# Point mutations in a minibinder against an LprI-like protein

The target was the lysozyme inhibitor LprI-like N-terminal domain-containing protein from Alphaproteobacteria.

Target sequence: MRYLISAIFATSVFLAASGLRAQENVDCGYPLNNNERTYCAEKALKDANATMEAAYETLKAKVVAMDDVLPEHLKGSPAALEEAQAAWLTFREKDCRAYSFPFKAGTRGNDLYRNCMIVMTMHRADDLAATLEDYGN

Starting binder sequence: MQKLTWEQYADLVIELYILASPYGKDLSLELFDDEFFEKVAERYGVTVETVKVVFLKFFKFVKRANQ

In silico complex, binder last:
Amino acid sequence: MRYLISAIFATSVFLAASGLRAQENVDCGYPLNNNERTYCAEKALKDANATMEAAYETLKAKVVAMDDVLPEHLKGSPAALEEAQAAWLTFREKDCRAYSFPFKAGTRGNDLYRNCMIVMTMHRADDLAATLEDYGN
Amino acid sequence: MQKLTWEQYADLVIELYILASPYGKDLSLELFDDEFFEKVAERYGVTVETVKVVFLKFFKFVKRANQ
């Protein structure tokens, strides 16, 4: 459920072979090389997704509560929010693919795609949180 | 603030996230002095003002992520 130990366990499946740095030892405040910077960027994407998902679920709970006190013909905010989020997720994938597409033959394409995904997801999380603030107390 | 390409903006945001995120719940603006912003600005070839504006925008995100 809220225990992300399973996701952490998935990353720790990369047990320390003699040729690999232990990823659990990476200090993202002080990445030592490009491999550590890549690991930290991938962690940033995972964290951005988790933050957006939490913001989305919080906002969804708010609009469900607002709907509960409305007459039936005025209900619909949770479905509208769900549709907007689904469309946004599709847009993010296509937009970051389009952005990175000219460089897909090299490692730059992968970096551009991942960075696009991180930044767009951070912004979406902020937008969802800002919407919650607009709905007030 | 100076105009950034999208690539410059993304690189800057992600760098600031990487540098700020390990503080977790102890994250505060007081941890980051002018020397920090000057070094980032020099590395990315942008003004210190631009770094501060971008940093403050994503700082809200990092605080939220750490809660």
């Amino acid at each position: 459920m809220r225990y992300l130990i399973s996701a952490i366990f998935a990353t720790s499946v990369f047990l320390a072979a003699s040729g690999l740095r232990a990823q659990e030892n990476v200090d993202c405040g002080y990445p030592l090389n490009n491999n550590e910077r890549t690991y930290c960027a991938e962690k940033a994407l995972k964290d951005a997704n988790a933050t957006m998902e939490a913001a989305y679920e919080t906002l969804k709970a708010k609009v469900v509560a607002m709907d509960d006190v409305l007459p039936e013909h005025l209900k619909g905010s949770p479905a509208a929010l769900e549709e907007a989020q689904a469309a946004w997720l599709t847009f993010r994938e296509k937009d970051c693919r389009a952005y990175s597409f000219p460089f897909k033959a090299g490692t730059r394409g992968n970096d551009l795609y991942r960075n696009c995904m991180i930044v767009m997801t951070m912004h979406r999380a902020d937008d969802l949180a800002a919407t919650l603030e607009d709905y007030g107390n | 603030m100076q105009k950034l390409t999208w690539e410059q903006y993304a690189d800057l945001v992600i760098e600031l996230y990487i540098l700020a995120s390990p503080y977790g719940k102890d994250l505060s603006l007081e941890l980051f002095d002018d020397e920090f912003f000057e070094k980032v600005a020099e590395r990315y070839g942008v003004t210190v003002e631009t770094v501060k504006v971008v940093f403050l925008k994503f700082f809200k995100f990092v605080k939220r992520a750490n809660q």

Every binding outcome, like every structure, came from a computed prediction of the interface rather than from a measurement.

## 1. Y9S

When Y9S was put into the binder, predicted affinity for the target fell sharply. In the parent, here the starting design, Y9 on helix 1 lay against target V119 and H123 and hydrogen-bonded to H123. The candidate could not be placed reliably on the target. Serine retains a hydroxyl but is probably too short to replace either the packing or the hydrogen bond.

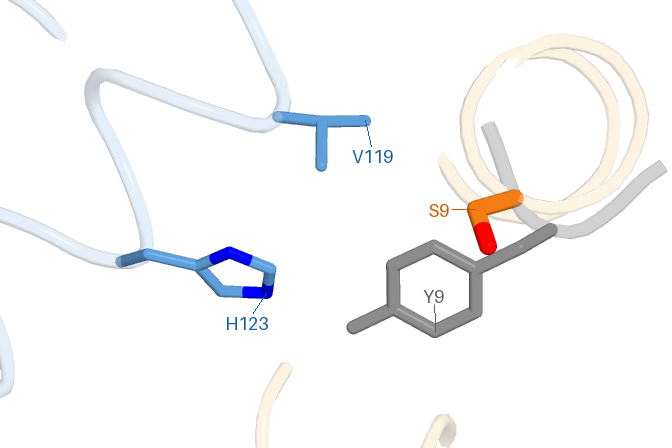
Y9S is shown with target V119 and H123, with the old side chain in gray, the new one in orange and target residues in blue. In every panel, a dashed line is a polar contact in that particular model; some don't hold up in repeat predictions, and the text doesn't count them.

## 2. Y9F

Y9F pushed predicted binding far downward, and no dependable complex was obtained. Phenylalanine preserves the ring that met target V119 and H123 and lacks only the hydroxyl, which pointed to the hydrogen bond with H123 as important. Together with Y9S, this suggested that the position needed both the ring and the hydroxyl at its tip. Y9 was retained.

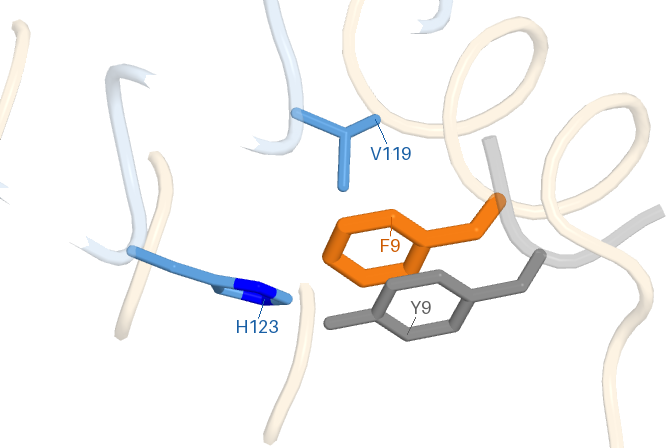
Y9F is shown with target V119 and H123.

## 3. E7Y

The binder bearing E7Y was predicted to engage the target far less tightly than the parent. E7, on helix 1, had formed a salt bridge with target R108 and rested against L112. Tyrosine removed the negative charge and added a bulky ring. Either change may have been responsible, since the candidate's binding mode was too uncertain to interpret.

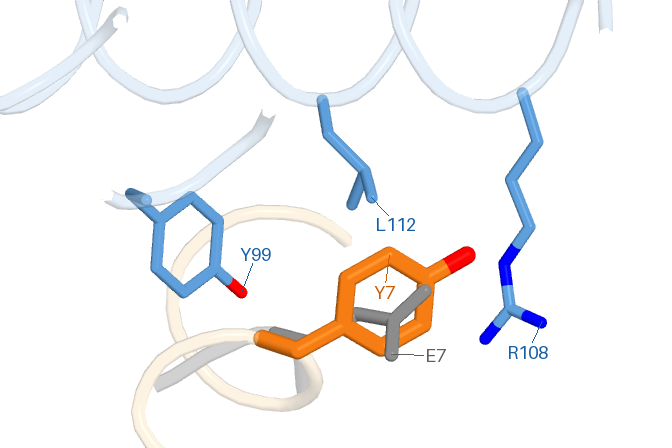
E7Y is shown with target Y99, R108 and L112.

## 4. V13Y

With V13Y in the binder, predicted affinity dropped steeply. The compact V13 of helix 1 had packed against target V119, whereas the candidate had no well-defined position on the target. A plausible reading was that the space beside V119 suited a small hydrophobic side chain and could not accommodate tyrosine.

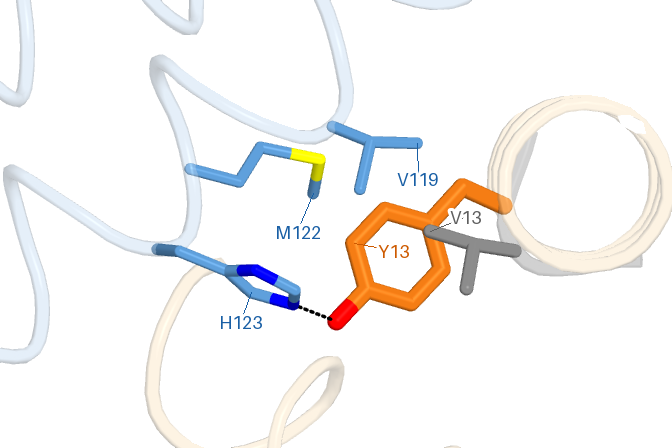
V13Y is shown with target V119, M122 and H123.

## 5. E15D

E15D left predicted binding essentially where it was, and the parent was kept. Neither glutamate nor aspartate at this helix 1 position made a persistent contact with the target. Shortening the side chain while preserving its charge therefore had no evident interaction to disturb.

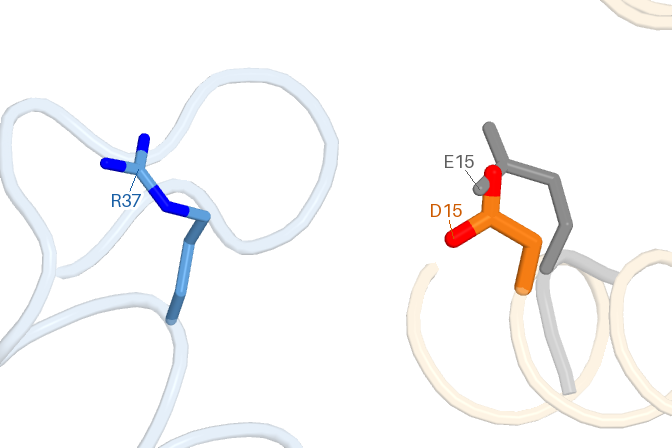
E15D is shown with target R37.

## 6. A10N

The binder bearing A10N was predicted to engage the target more tightly than the parent. A10, on helix 1, had only grazed target N115 and V119, whereas the longer asparagine packed against V119. Binder W6 lost its own contact with V119 at the same time. Better filling of the space at position 10 may have outweighed that loss, as no new hydrogen bond was seen. This candidate became the parent.

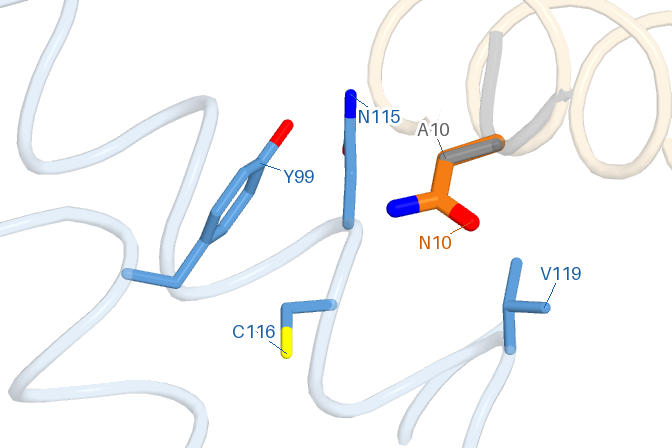
A10N is shown with target Y99, N115, C116 and V119.

## 7. F58V

When F58V was added, predicted affinity rose substantially. F58, on helix 3, had leaned on target M122, while V58 made no lasting target contact. Elsewhere, binder V13 gained packing against M122, and binder A65 against target T51, a contact also seen in the starting design. Removing the large ring may have let the surrounding binder surface settle more closely, so that giving up a direct contact improved the overall fit. The parent now carried A10N+F58V.

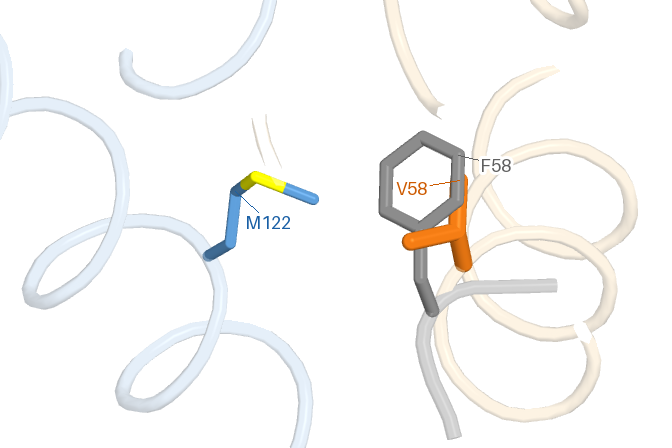
F58V is shown with target M122.

## 8. N10H

N10H moved predicted binding in neither direction to any appreciable degree. Binder N10 had packed against target V119, and histidine kept that contact while also reaching Y99, N115 and C116. The position apparently had room for a larger side chain, but the contacts did not explain why the broader packing brought no benefit. N10 was carried forward.

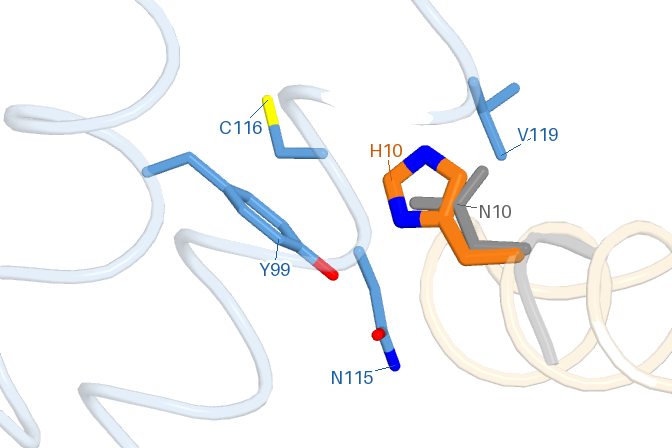
N10H is shown with target Y99, N115, C116 and V119.

## 9. F61S

The candidate carrying F61S was predicted to hold the target less tightly than the parent. F61, on helix 3, had covered target T51 and M122. Serine instead hydrogen-bonded to target D126, and the binder adopted a different pose. The new polar interaction apparently did not make up for the loss of a broad nonpolar surface, and F61 stayed.

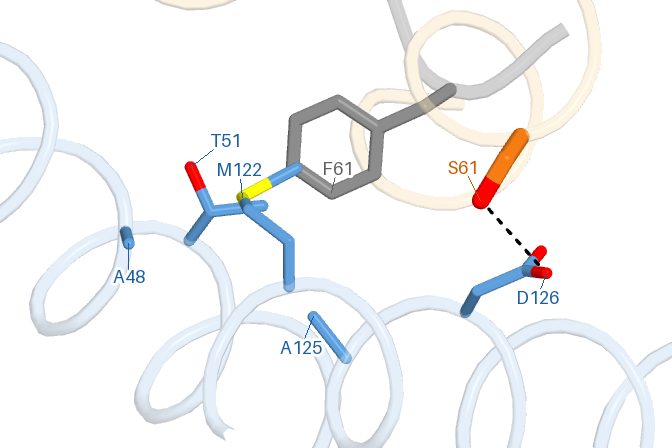
F61S is shown with target A48, T51, M122, A125 and D126.

## 10. E7Q

On introduction of E7Q, predicted affinity fell. Like E7 in the parent, Q7 made a backbone hydrogen bond with target Y99 and packed against L112. However, the salt bridge to target R108 became a hydrogen bond, and the binder shifted. Because glutamine is close to glutamate in size but neutral, the result suggested that the negative charge itself mattered.

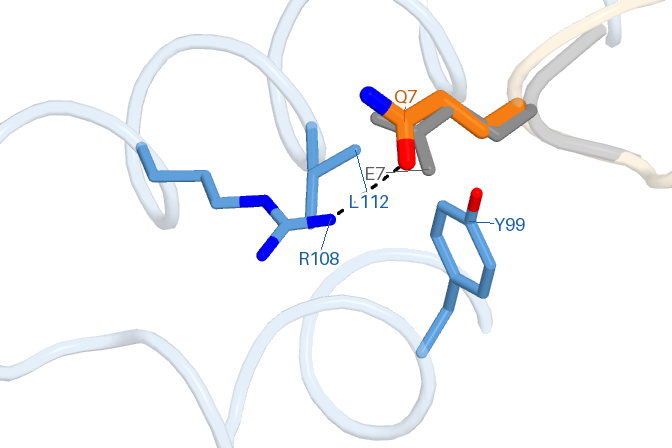
E7Q is shown with target Y99, R108 and L112.

## 11. L19I

L19I had essentially no effect on computed binding and was not adopted. L19, on helix 1, had only brushed G29 in a target loop, and isoleucine made no consistent contact. So marginal an interaction probably contributed little.

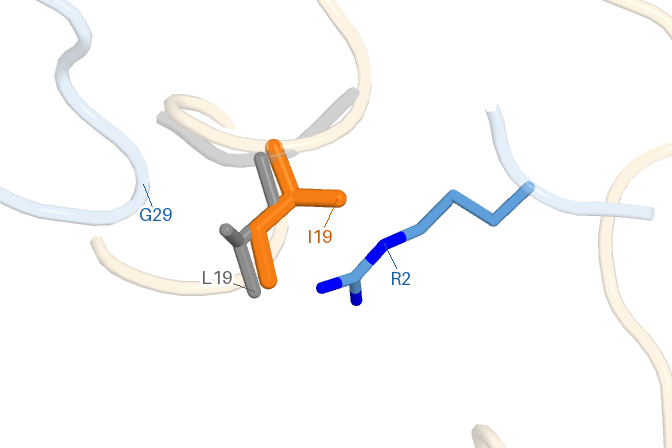
L19I is shown with target R2 and G29.

## 12. E7S

The binder bearing E7S was expected to engage the target less tightly than the parent. Serine preserved the backbone hydrogen bond with target Y99 but lost both the salt bridge to R108 and the packing against L112. As with tyrosine and glutamine, the outcome was consistent with a need for an acidic side chain within reach of R108. E7 remained in place.

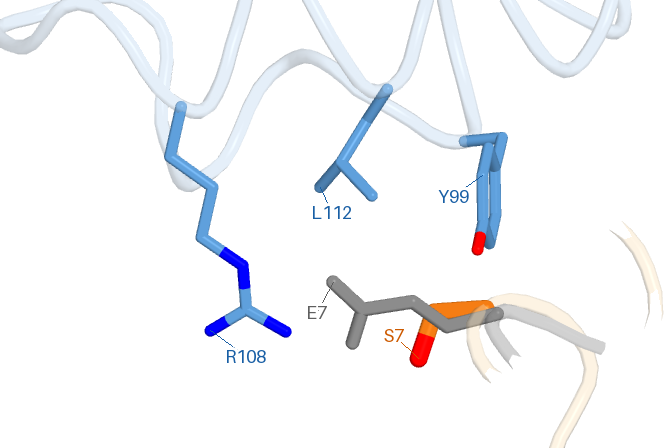
E7S is shown with target Y99, R108 and L112.

## 13. F61I

When F61I was put into the binder, predicted affinity fell by a wide margin. Isoleucine lay against target D126 instead of T51 and M122, and the binder moved on the target. Binder R64 gained packing against target D126 and A130, but on helix 1, Y9 lost its packing against target V119 and H123, and Y17 its hydrogen bond to target D47. Hydrophobicity alone thus seemed insufficient at position 61. The flat ring, absent from both serine and isoleucine, may have helped to seat the whole binder, and it was retained.

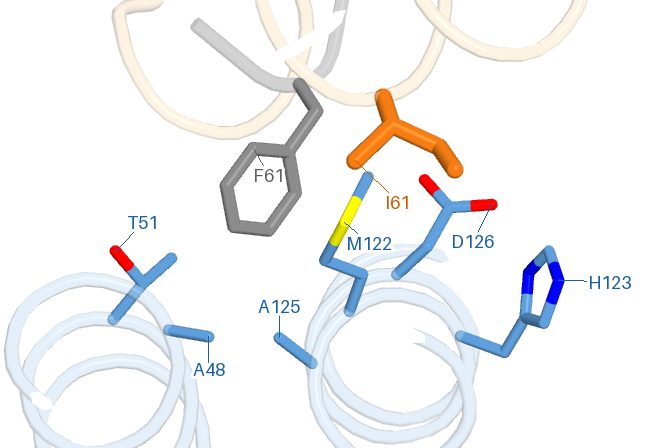
F61I is shown with target A48, T51, M122, H123, A125 and D126.

## 14. E15Y

E15Y left modelled binding about level, so the parent stood. Like glutamate and aspartate, tyrosine found no stable partner on the target, consistent with a tolerant position outside the interface. Binder Y17 did lose its hydrogen bond and packing with target D47, which suggested that this interaction was dispensable, at least in this candidate.

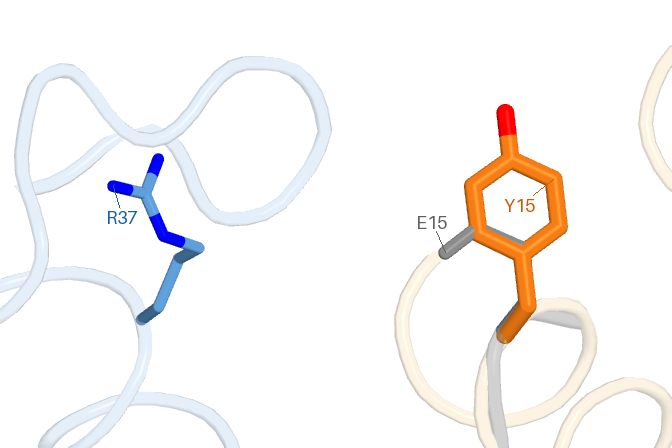
E15Y is shown with target R37.

## 15. R64L

The binder bearing R64L was predicted to engage the target far more tightly than the parent. R64, on helix 3, had formed a salt bridge with target D126 and packed against A129. Leucine gave up the salt bridge, kept A129 and added target T51 and A125. The methyl groups of these residues offer a nonpolar patch well suited to leucine, and burying it was probably worth more than an ion pair competing with water. The parent became A10N+F58V+R64L.

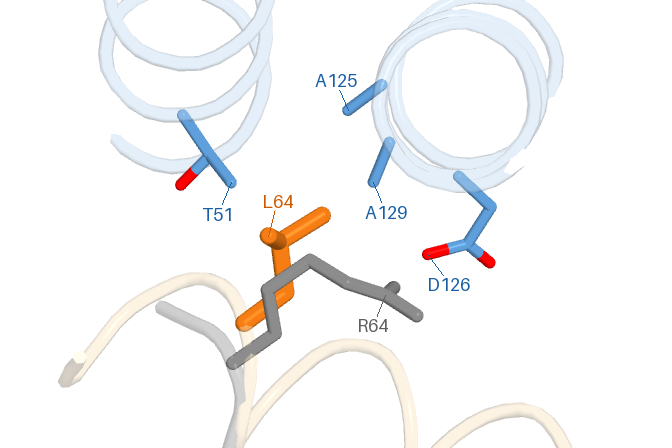
R64L is shown with target T51, A125, D126 and A129.

## 16. D11R

With D11R in the binder, predicted affinity held. D11, on helix 1, had hydrogen-bonded to target N115, which arginine touched only lightly. Tolerance of both the lost bond and the reversed charge implied that this position contributed little. The mutation was not carried forward.

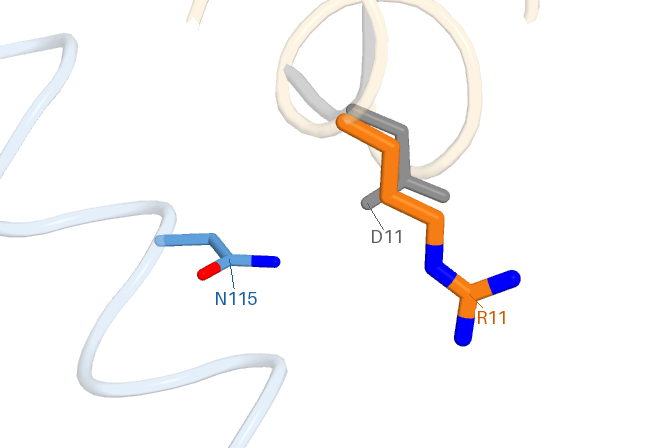
D11R is shown with target N115.

## 17. F36I

F36I drove predicted binding steeply downward. F36, on helix 2, had no sustained contact with the target, and the candidate yielded no trustworthy bound arrangement, so interface contacts did not explain the result. The ring may have supported the binder's own fold. The parent was kept.

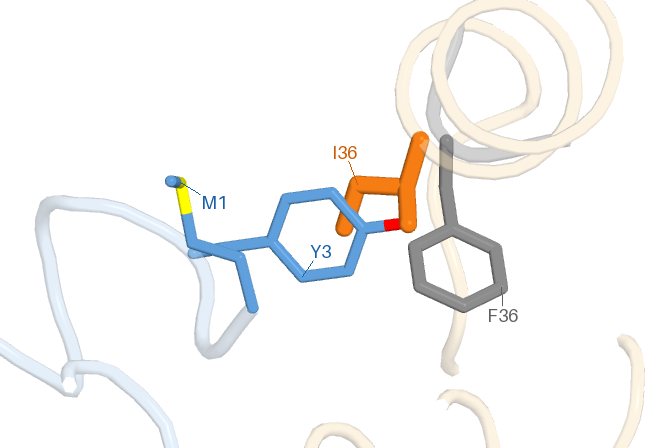
F36I is shown with target M1 and Y3, with the candidate laid onto the parent's pose.

## Final design and the target's preferences

The best design overall was A10N+F58V+R64L. Its predicted binding was far stronger than that of the starting design, and its interface was modelled with confidence.

Final binder sequence: MQKLTWEQYNDLVIELYILASPYGKDLSLELFDDEFFEKVAERYGVTVETVKVVFLKVFKFVKLANQ

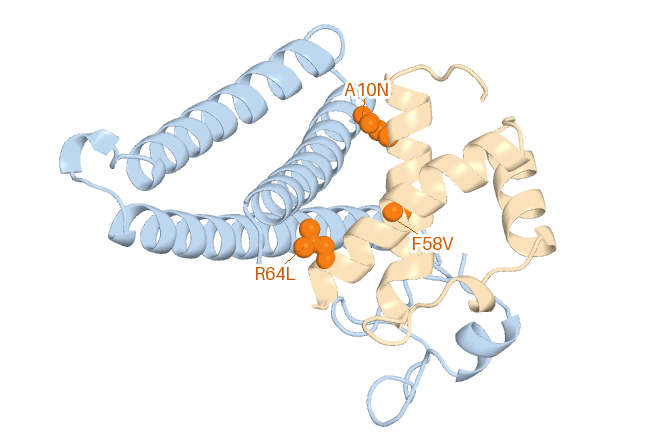
The whole final complex is shown with the target in pale blue, the binder in pale orange and the side chains that differ from the start as orange spheres.

On binder helix 1, the predictions favored glutamate at position 7, paired with target R108, and tyrosine at position 9, packed against target V119 and hydrogen-bonded to H123. Around V119, they preferred asparagine or histidine to alanine at position 10, and a compact valine to tyrosine at position 13. Binder W6, I14, Y17 and I18 extended the packing along this helix, although none was itself varied.

On binder helix 3, the predictions favored a well-fitted nonpolar face over target A48, T51, M122, A125 and A129. This meant phenylalanine at position 61 and leucine at position 64, with the smaller valine in place of phenylalanine at position 58. Covering this patch was preferred to making polar contacts with target D126.

Binder positions 11, 15 and 19 tolerated the substitutions tried. The changes to avoid, by these predictions, were removing the charge at position 7, the hydroxyl or ring at position 9 or the ring at position 61, and placing a bulky side chain at position 13. Phenylalanine was also best kept at position 36, even though it made no regular contact with the target.